# Side-chain changes in an antibody Fv modelled against a YdeI/OmpD-associated family protein

The starting design is an antibody Fv of 223 residues that sits against a helical surface of its target, a YdeI/OmpD-associated family protein from Lactobacillaceae. All structures and binding outcomes described here are computed predictions, and none comes from an experiment.

Target sequence: MSTAPLSSFEKNIPAVTELLAVDAELQTFFVALTPGYQREWARFIFGTKAQATKERHIEVMKTVFRAGYKSKRAYDSRPDK

Starting design: VH: QVQLQESGPGLVKPSETLSLTCTVSGFSISNNVWHWVRQAPGKGLEWLGVILDSGFTVYNTPFTSRLTISVDTSKNQFSLKLSSVTAADTAVYYCARMHSLYFDHWGQGTLVTVSS VL: EIVLTQSPDFQSVTPKEKVTITCRASQSVNKFLHWYQQKPDQSPKLLIKHVSESASGIPSRFSGSGSGTDFTLTINSLEAEDAATYYCQQYLIMPITFGQGTKLEIK

This is the structural model for those sequences.
């Protein structure tokens, strides 16, 4: 996981939007997030070097969104865990 | 082939609630993104809000206290309610489907007039 | 909120002329800028998506260009049926916003 600052991932937000294009509901959910949440997700995906890790992180993001959570932190701390 | 059709009363009294339904045919309402957009006579397009199949909604800021968008998957419909209407809410109301952050299908629109 | 400003508001045009409509965003919308055509008494119709990609069934005389904050819709040989109001739309940032519209009329 990258330790680079969140602000450096602002430029990657459009790329997260693009990779969700095949799922209009998830794409809309992501665009509706605040820029802070969007930067965190961009870092989670683009702050990794290995392509396989990026792909796993994309699937984690989709899972979190389908469960209705805006961040991985909230998802990991959800009441029914 | 996707078709969207708005329906509801064309005349609404001030202070009452404007209520419209969009009926979707040729396509399932599930797993799609649905919006309401309006256009006052002679004016431009104004986005009202979005609803996802999950019930997740976002409303444009001026409408957050008055607008409710809902979905009824069993009827393949989604709906708009706008409370406390005034003459400023007179407009053609469109339902629309969004794909890749653009609107690829629009209903024909229905004029709603707010008048005493 | 991202404000989209179109120019001109209105233009009277002659068939076969080249027409250029601009859309300027108050901050970058990257490539999430789309164009719609609305003929009188009709609903909007998608023309161009993602700046420059033609929607299905749109005549080749319509093209789009630009990036970031400055975008252009071009009609390269106007036909009488192109008399309409044209809108740009962004959806990089909520709320979704439209330009104020550009009305084209045939002389």
């Amino acid at each position: 996981m990258s330790t680079a600052p969140l602000s450096s991932f602002e430029k990657n937000i459009p790329a997260v939007t693009e990779l969700l294009a095949v799922d209009a509901e998830l794409q809309t959910f992501f665009v509706a997030l605040t820029p802070g949440y969007q930067r965190e997700w961009a870092r989670f995906i683009f702050g990794t070097k290995a392509q396989a890790t990026k792909e796993r992180h994309i699937e984690v993001m989709k899972t979190v969104f389908r469960a209705g959570y805006k961040s991985k932190r909230a998802y990991d701390s959800r009441p029914d865990k | 082939q996707v078709q969207l059709q708005e329906s509801g009363p064309g005349l609404v009294k001030p202070s009452e609630t404007l209520s419209l339904t969009c009926t979707v045919s040729g396509f399932s309402i599930s797993n799609n993104v649905w919006h309401w957009v309006r256009q006052a006579p002679g004016k431009g397009l104004e986005w009202l809000g979005v609803i996802l199949d999950s019930g997740f909604t976002v409303y444009n800021t001026p409408f957050t206290s008055r607008l409710t968008i809902s979905v009824d998957t069993s009827k393949n419909q989604f709906s708009l309610k706008l409370s406390s209407v005034t003459a400023a809410d007179t407009a053609v109301y469109y339902c629309a489907r969004m794909h890749s952050l653009y609107f690829d299908h629009w209903g024909q629109g229905t004029l709603v007039t707010v008048s005493s | 909120e991202i404000v989209l400003t179109q120019s001109p508001d209105f233009q009277s045009v002659t068939p076969k002329e080249k027409v250029t409509i601009t859309c300027r965003a108050s901050q970058s919308v990257n490539k999430f800028l789309h164009w719609y055509q609305q003929k009188p008494d009709q609903s909007p119709k998608l023309l161009i998506k993602h700046v420059s990609e033609s929607a299905s069934g749109i005549p080749s005389r319509f093209s789009g260009s630009g990036s970031g904050t400055d975008f252009t819709l071009t009609i390269n040989s106007l036909e009488a049926e192109d008399a309409a109001t044209y809108y740009c739309q962004q959806y990089l940032i909520m709320p979704i916003t439209f330009g104020q519209g550009t009305k084209l009329e045939i002389k």

Residues are numbered sequentially along each chain, without an antibody numbering scheme, and binder residues always carry the prefix VH or VL.

Several heavy-chain residues gather around target E25. VH N31 and VH N32 form backbone hydrogen bonds with it, VH D53 lies nearby, and VH V33 and VH L52 rest against both it and target T28. VH F56 covers target F29 and A32, while VH L101 meets target Q27 and V31. In the light chain, VL N30 and VL F32 share target P14, VL K31 forms a salt bridge with target E18, and VL Y91 and VL M94 touch target V31 and A32, respectively.

Each mutant is compared with the parent sequence, meaning the best design up to that point.

## 1. VH N32Y

VH N32, in CDR-H1, has a backbone hydrogen bond with target E25 and is replaced by tyrosine. The modelled interface deteriorates, and the change is dropped. The mutant cannot be placed reliably on the target, so its contacts are unknown. One possibility is that a bulky ring fits poorly in this part of the loop.

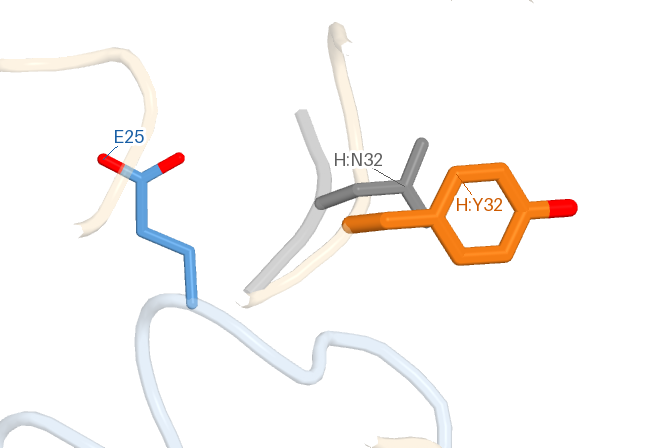
VH N32Y beside target E25, with the old side chain in gray, the new one in orange and the target in blue. The close-ups each come from a single predicted structure, whose polar contacts are dashed; the discussion ignores those that don't recur across predictions.

## 2. VH F56M

Methionine replaces VH F56, a CDR-H2 residue whose ring lies against target F29 and A32. The change is predicted to diminish binding, so phenylalanine stays. No dependable binding geometry emerges. Since methionine is also hydrophobic, the position may depend on the flat, rigid shape of the ring.

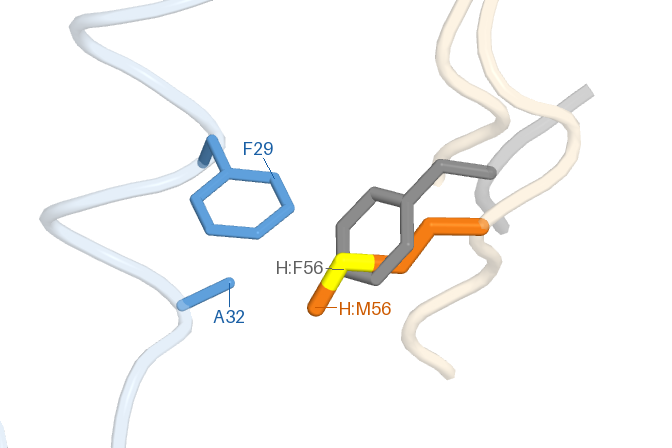
VH F56M with target F29 and A32.

## 3. VH D53S

In CDR-H2, VH D53 holds its carboxylate near that of target E25, and this mutant has serine instead. The modelled interaction gets stronger, and VH D53S enters the parent sequence. Serine engages target E25 through both a backbone hydrogen bond and a side-chain one. The likely benefit is twofold: repulsion between like charges disappears, and a small hydroxyl donor now complements the glutamate.

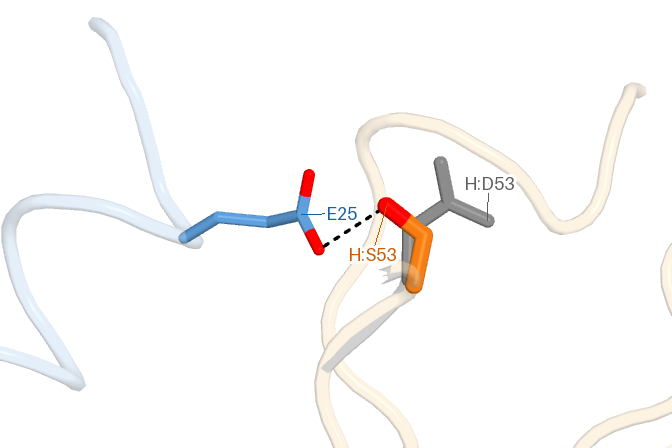
VH D53S with target E25.

## 4. VH S54T

The neighbouring VH S54 only grazes target E25, and changing it to threonine adds a methyl group. Predicted binding is essentially unchanged, and the parent sequence keeps serine. Threonine makes the same marginal contact, suggesting that the extra methyl finds little to engage or obstruct.

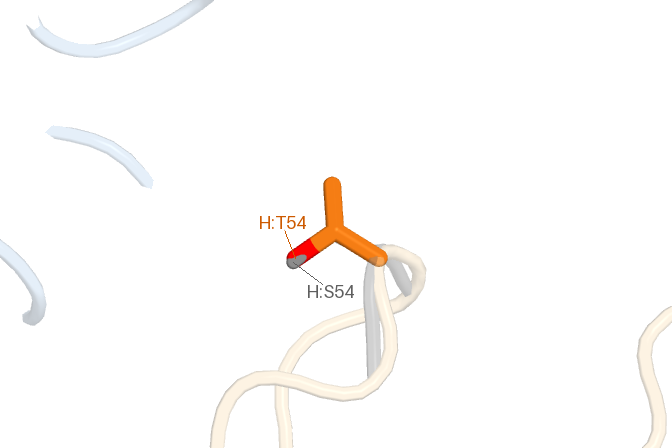
Close-up of the old and new side chains of VH S54T.

## 5. VH H99P

VH H99, in CDR-H3, has no consistent contact with the target and is changed to proline. The modelled interface improves, and the change is carried forward. Proline itself just brushes target A24, but the adjacent VH S100 gains a hydrogen bond to target Q27. Because proline restricts the backbone, it may act indirectly, favoring a loop shape that presents its neighbour to the target.

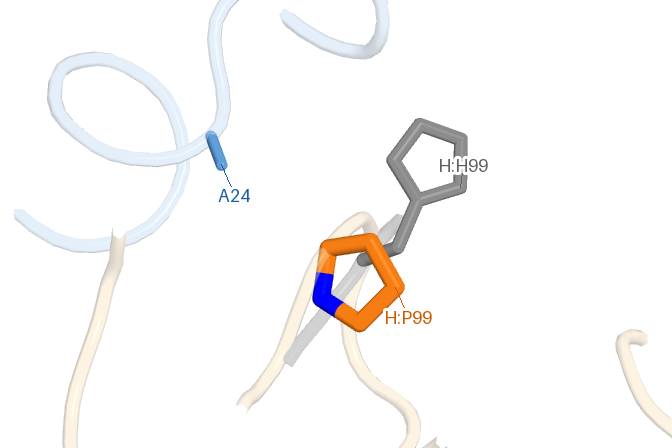
VH H99P with target A24.

## 6. VH V58R

Arginine takes the place of VH V58, a CDR-H2 residue in faint contact with target A32. The modelled interaction gets weaker, and valine is retained. Arginine lies against target A32 and hydrogen bonds to its backbone, but also brings a positive charge close to target K70. Meanwhile, VH L52 loses the contact with target F29 that it has in the parent sequence. The repulsion and lost packing probably outweigh the added contacts.

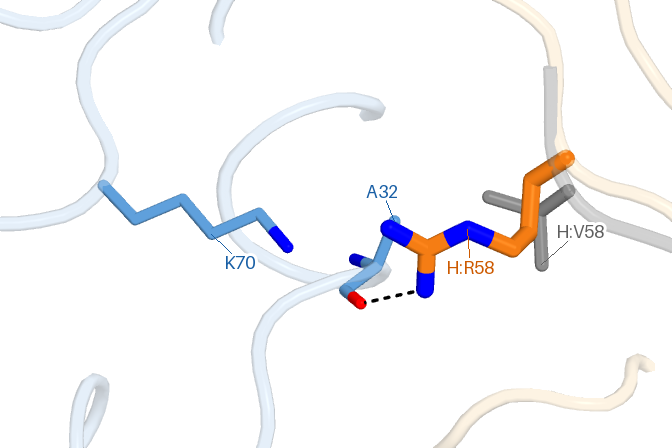
VH V58R with target A32 and K70.

## 7. VL F32W

VL F32, in CDR-L1, rests on target P14 and T17 and is enlarged to tryptophan. This is predicted to diminish binding and is not adopted. The indole still meets target T17 but trades P14 for E18. The larger ring may fit this surface less comfortably, although the shift in contacts does not by itself explain the result.

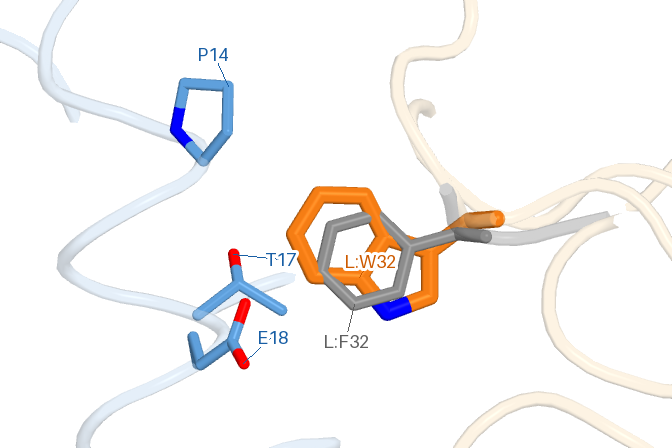
VL F32W with target P14, T17 and E18.

## 8. VH V33L

VH V33, in CDR-H1, sits against target A24, E25 and T28, and leucine lengthens it by a carbon. The modelled interface deteriorates sharply, leaving the parent sequence as it is. The bound arrangement is too uncertain for contacts to be assigned. A plausible reading is that the space against the helix suits compact, β-branched valine and cannot readily take a longer side chain.

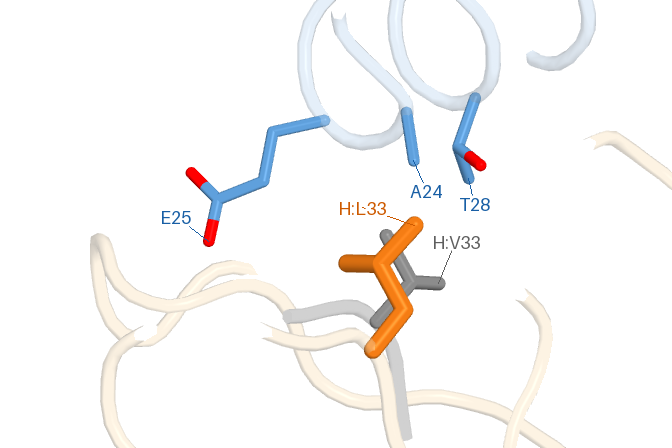
VH V33L with target A24, E25 and T28.

## 9. VH L101T

Threonine is substituted for VH L101, the CDR-H3 residue lying across target Q27 and V31. The modelled interaction weakens, so leucine remains. Threonine keeps only a glancing contact with target Q27, and VH L52 comes away from target F29. The shorter, more polar side chain seems unable to cover the hydrophobic surface at target V31.

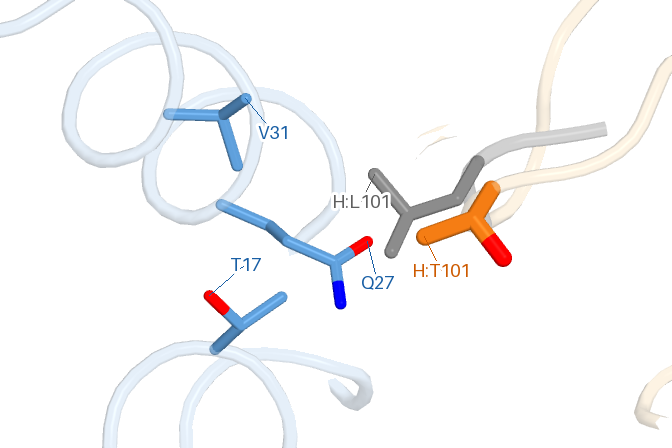
VH L101T with target T17, Q27 and V31.

## 10. VH L52F

In the parent sequence, VH L52 of CDR-H2 contacts target E25, T28 and F29. Its replacement by phenylalanine is predicted to diminish binding greatly, and the mutant is set aside.

The ring keeps target T28 and F29 but exchanges E25 for A32, and the surrounding contacts rearrange. VH V33 loses target A24 and T28, while VH F56 moves from target A32 to K70. Target T28 gains packing from VH L101 and a hydrogen bond to its backbone from VL Y91. The added bulk appears to displace neighbours from their seats on the helix, at a cost the new contacts do not repay.

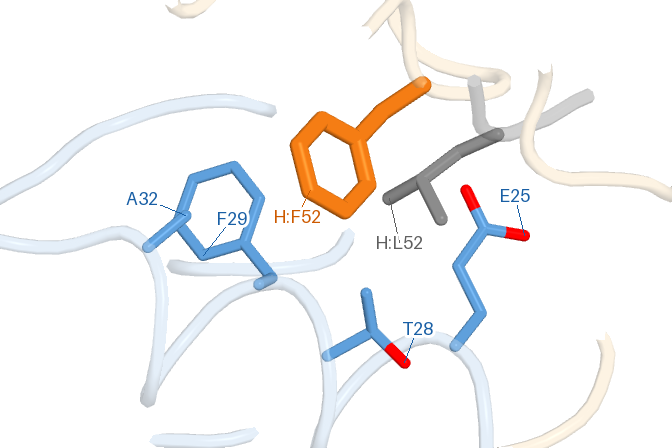
VH L52F with target E25, T28, F29 and A32.

## 11. VH F56Q

VH F56, still covering target F29 and A32, is changed to glutamine. The modelled interface deteriorates, and the parent sequence stands. Glutamine reaches target F29 but no longer A32. Together with the methionine mutant, this suggests that a flexible chain, whether polar or nonpolar, is a poor substitute for a broad aromatic face here.

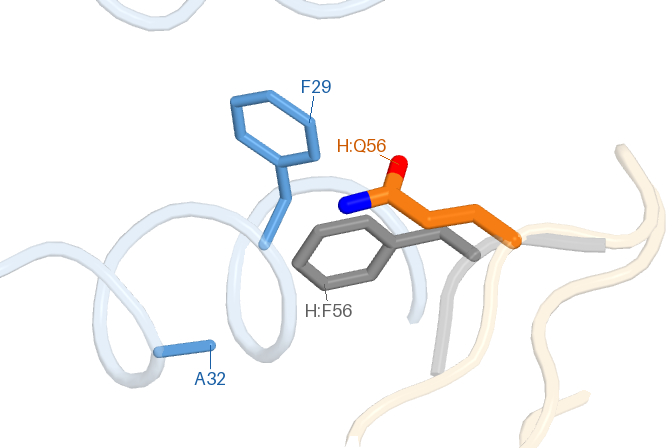
VH F56Q with target F29 and A32.

## 12. VH S53Y

Tyrosine replaces VH S53, which has backbone and side-chain hydrogen bonds with target E25. The result is a weaker modelled interaction, so serine is kept. Only the backbone bond survives. Tyrosine also has a hydroxyl, but probably carries it too far out to serve the same glutamate. Of the residues compared here, the small neutral donor fits best.

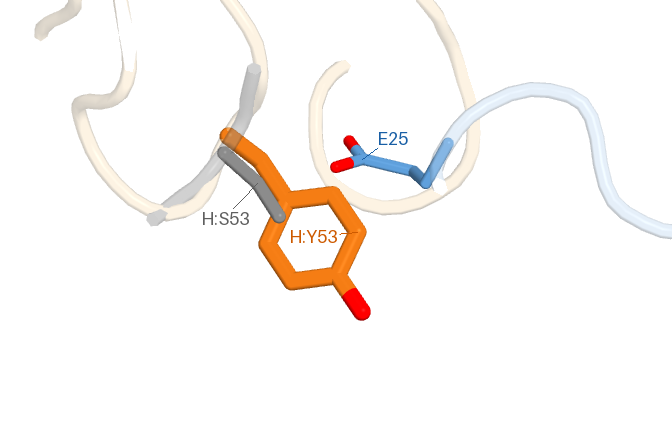
VH S53Y with target E25.

## 13. VL Y91G

VL Y91, in CDR-L3, leans on target V31, and a change to glycine removes its side chain. This is predicted to boost binding substantially, and the mutant becomes the parent sequence.

Glycine hardly reaches target V31, and VL F32 loses target P14. The gains lie in the heavy chain: VH M98 now packs against target T28, and VH N31 recovers a backbone hydrogen bond with target E25 that is present at the start but missing just before this change. Removing the ring may let the heavy-chain loops settle more favorably on the helix, with the backbone freedom of glycine possibly contributing.

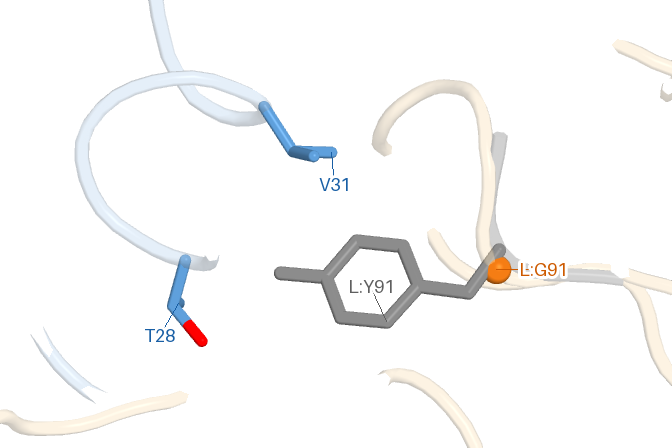
VL Y91G with target T28 and V31.

## 14. VL F32R

VL F32 now lies against target T17 and E18, and this mutant puts arginine there. The modelled interaction gets weaker, and the change is not kept. Arginine forms a salt bridge with target E18, but the packing of the ring is gone. VL K31 also stops packing against target E18, as does VL M94 against target V31. An exposed ion pair probably offers too little to offset these losses. With tryptophan also disfavored, both the size and the nonpolar character of phenylalanine seem to matter.

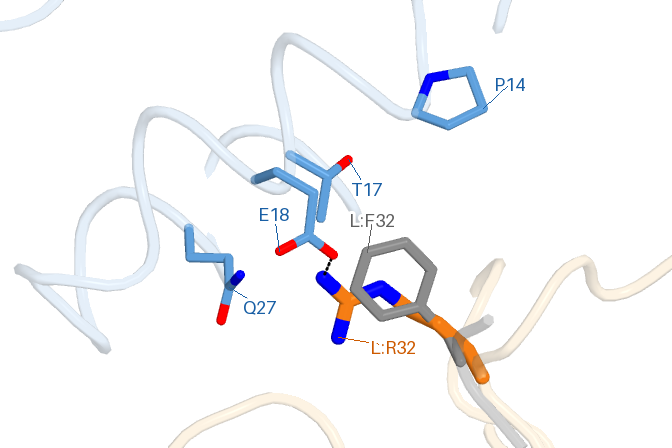
VL F32R with target P14, T17, E18 and Q27.

## 15. VH N32Q

VH N32, which only skims target E25 in the current parent sequence, is extended to glutamine. The modelled interface is about as good as before, and asparagine stays. Glutamine touches target E25 just as lightly, and VL F32 regains target P14 without evident benefit. The position seems to tolerate a similar amide better than tyrosine, although the two are examined in different parent sequences.

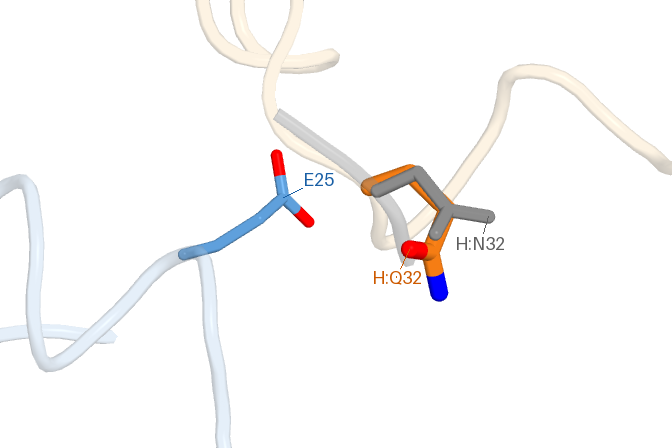
VH N32Q with target E25.

## 16. VH V33H

Histidine replaces VH V33, which continues to contact target A24, E25 and T28. The modelled interaction becomes much weaker, and valine is retained. Histidine packs against target A24 and T28 and hydrogen bonds to the latter, but gives up E25. VH N31 loses its backbone hydrogen bond with target E25, and VL M94 loses target V31. As with leucine, excess size is the likely problem, and a new hydrogen bond does not compensate.

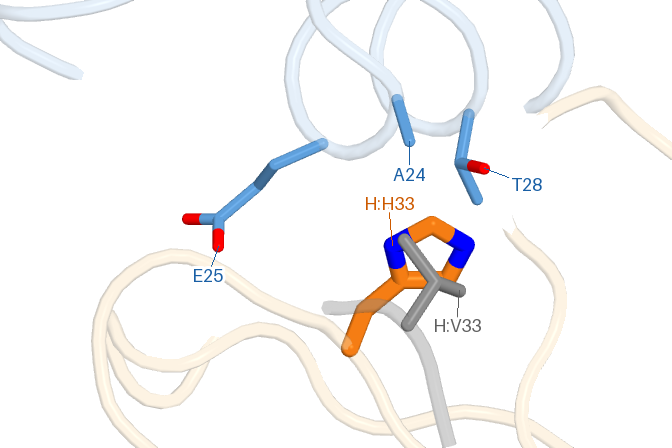
VH V33H with target A24, E25 and T28.

## The best-ranked design

The best design is mutant 13, which combines VH D53S, VH H99P and VL Y91G. Its interface is modelled with confidence, and its predicted binding is far stronger than that of the starting design.

Final sequence: VH: QVQLQESGPGLVKPSETLSLTCTVSGFSISNNVWHWVRQAPGKGLEWLGVILSSGFTVYNTPFTSRLTISVDTSKNQFSLKLSSVTAADTAVYYCARMPSLYFDHWGQGTLVTVSS VL: EIVLTQSPDFQSVTPKEKVTITCRASQSVNKFLHWYQQKPDQSPKLLIKHVSESASGIPSRFSGSGSGTDFTLTINSLEAEDAATYYCQQGLIMPITFGQGTKLEIK

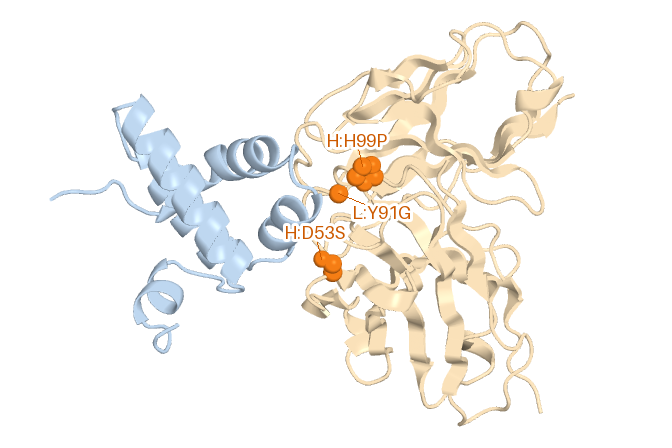
The whole final complex, with the target in pale blue, the binder in pale orange and the side chains that differ from the start as orange spheres.

## What the predictions favor against this target

The predictions favor closely fitted hydrophobic side chains along the target helix from A24 to A32. These are a compact valine at VH 33, leucines at VH 52 and VH 101, and an aromatic ring at VH 56, with VH M98 and VL M94 adding contacts. Enlarging VH V33 or VH L52 produces the largest predicted losses. Near target T17 and E18, phenylalanine is preferred at VL 32, beside a salt bridge from VL K31 whose own contribution is untested.

Target E25 is best met by a small neutral donor, serine at VH 53, accompanied by the backbone hydrogen bond with VH N31. Proline at VH 99 and glycine at VL 91 are favored despite scant direct contact, probably because they help other residues sit well, such as VH S100 at target Q27 and VH M98 at target T28. Conservative changes at VH 32 and VH 54 make little difference.

The models disfavor an acid near target E25, a base near target K70, tyrosine at VH 32, VH 53 or VL 91, and polar replacements for the main packing residues. An added hydrogen bond or salt bridge does not improve predicted binding in any mutant here that also loses neighbouring packing through a larger side chain.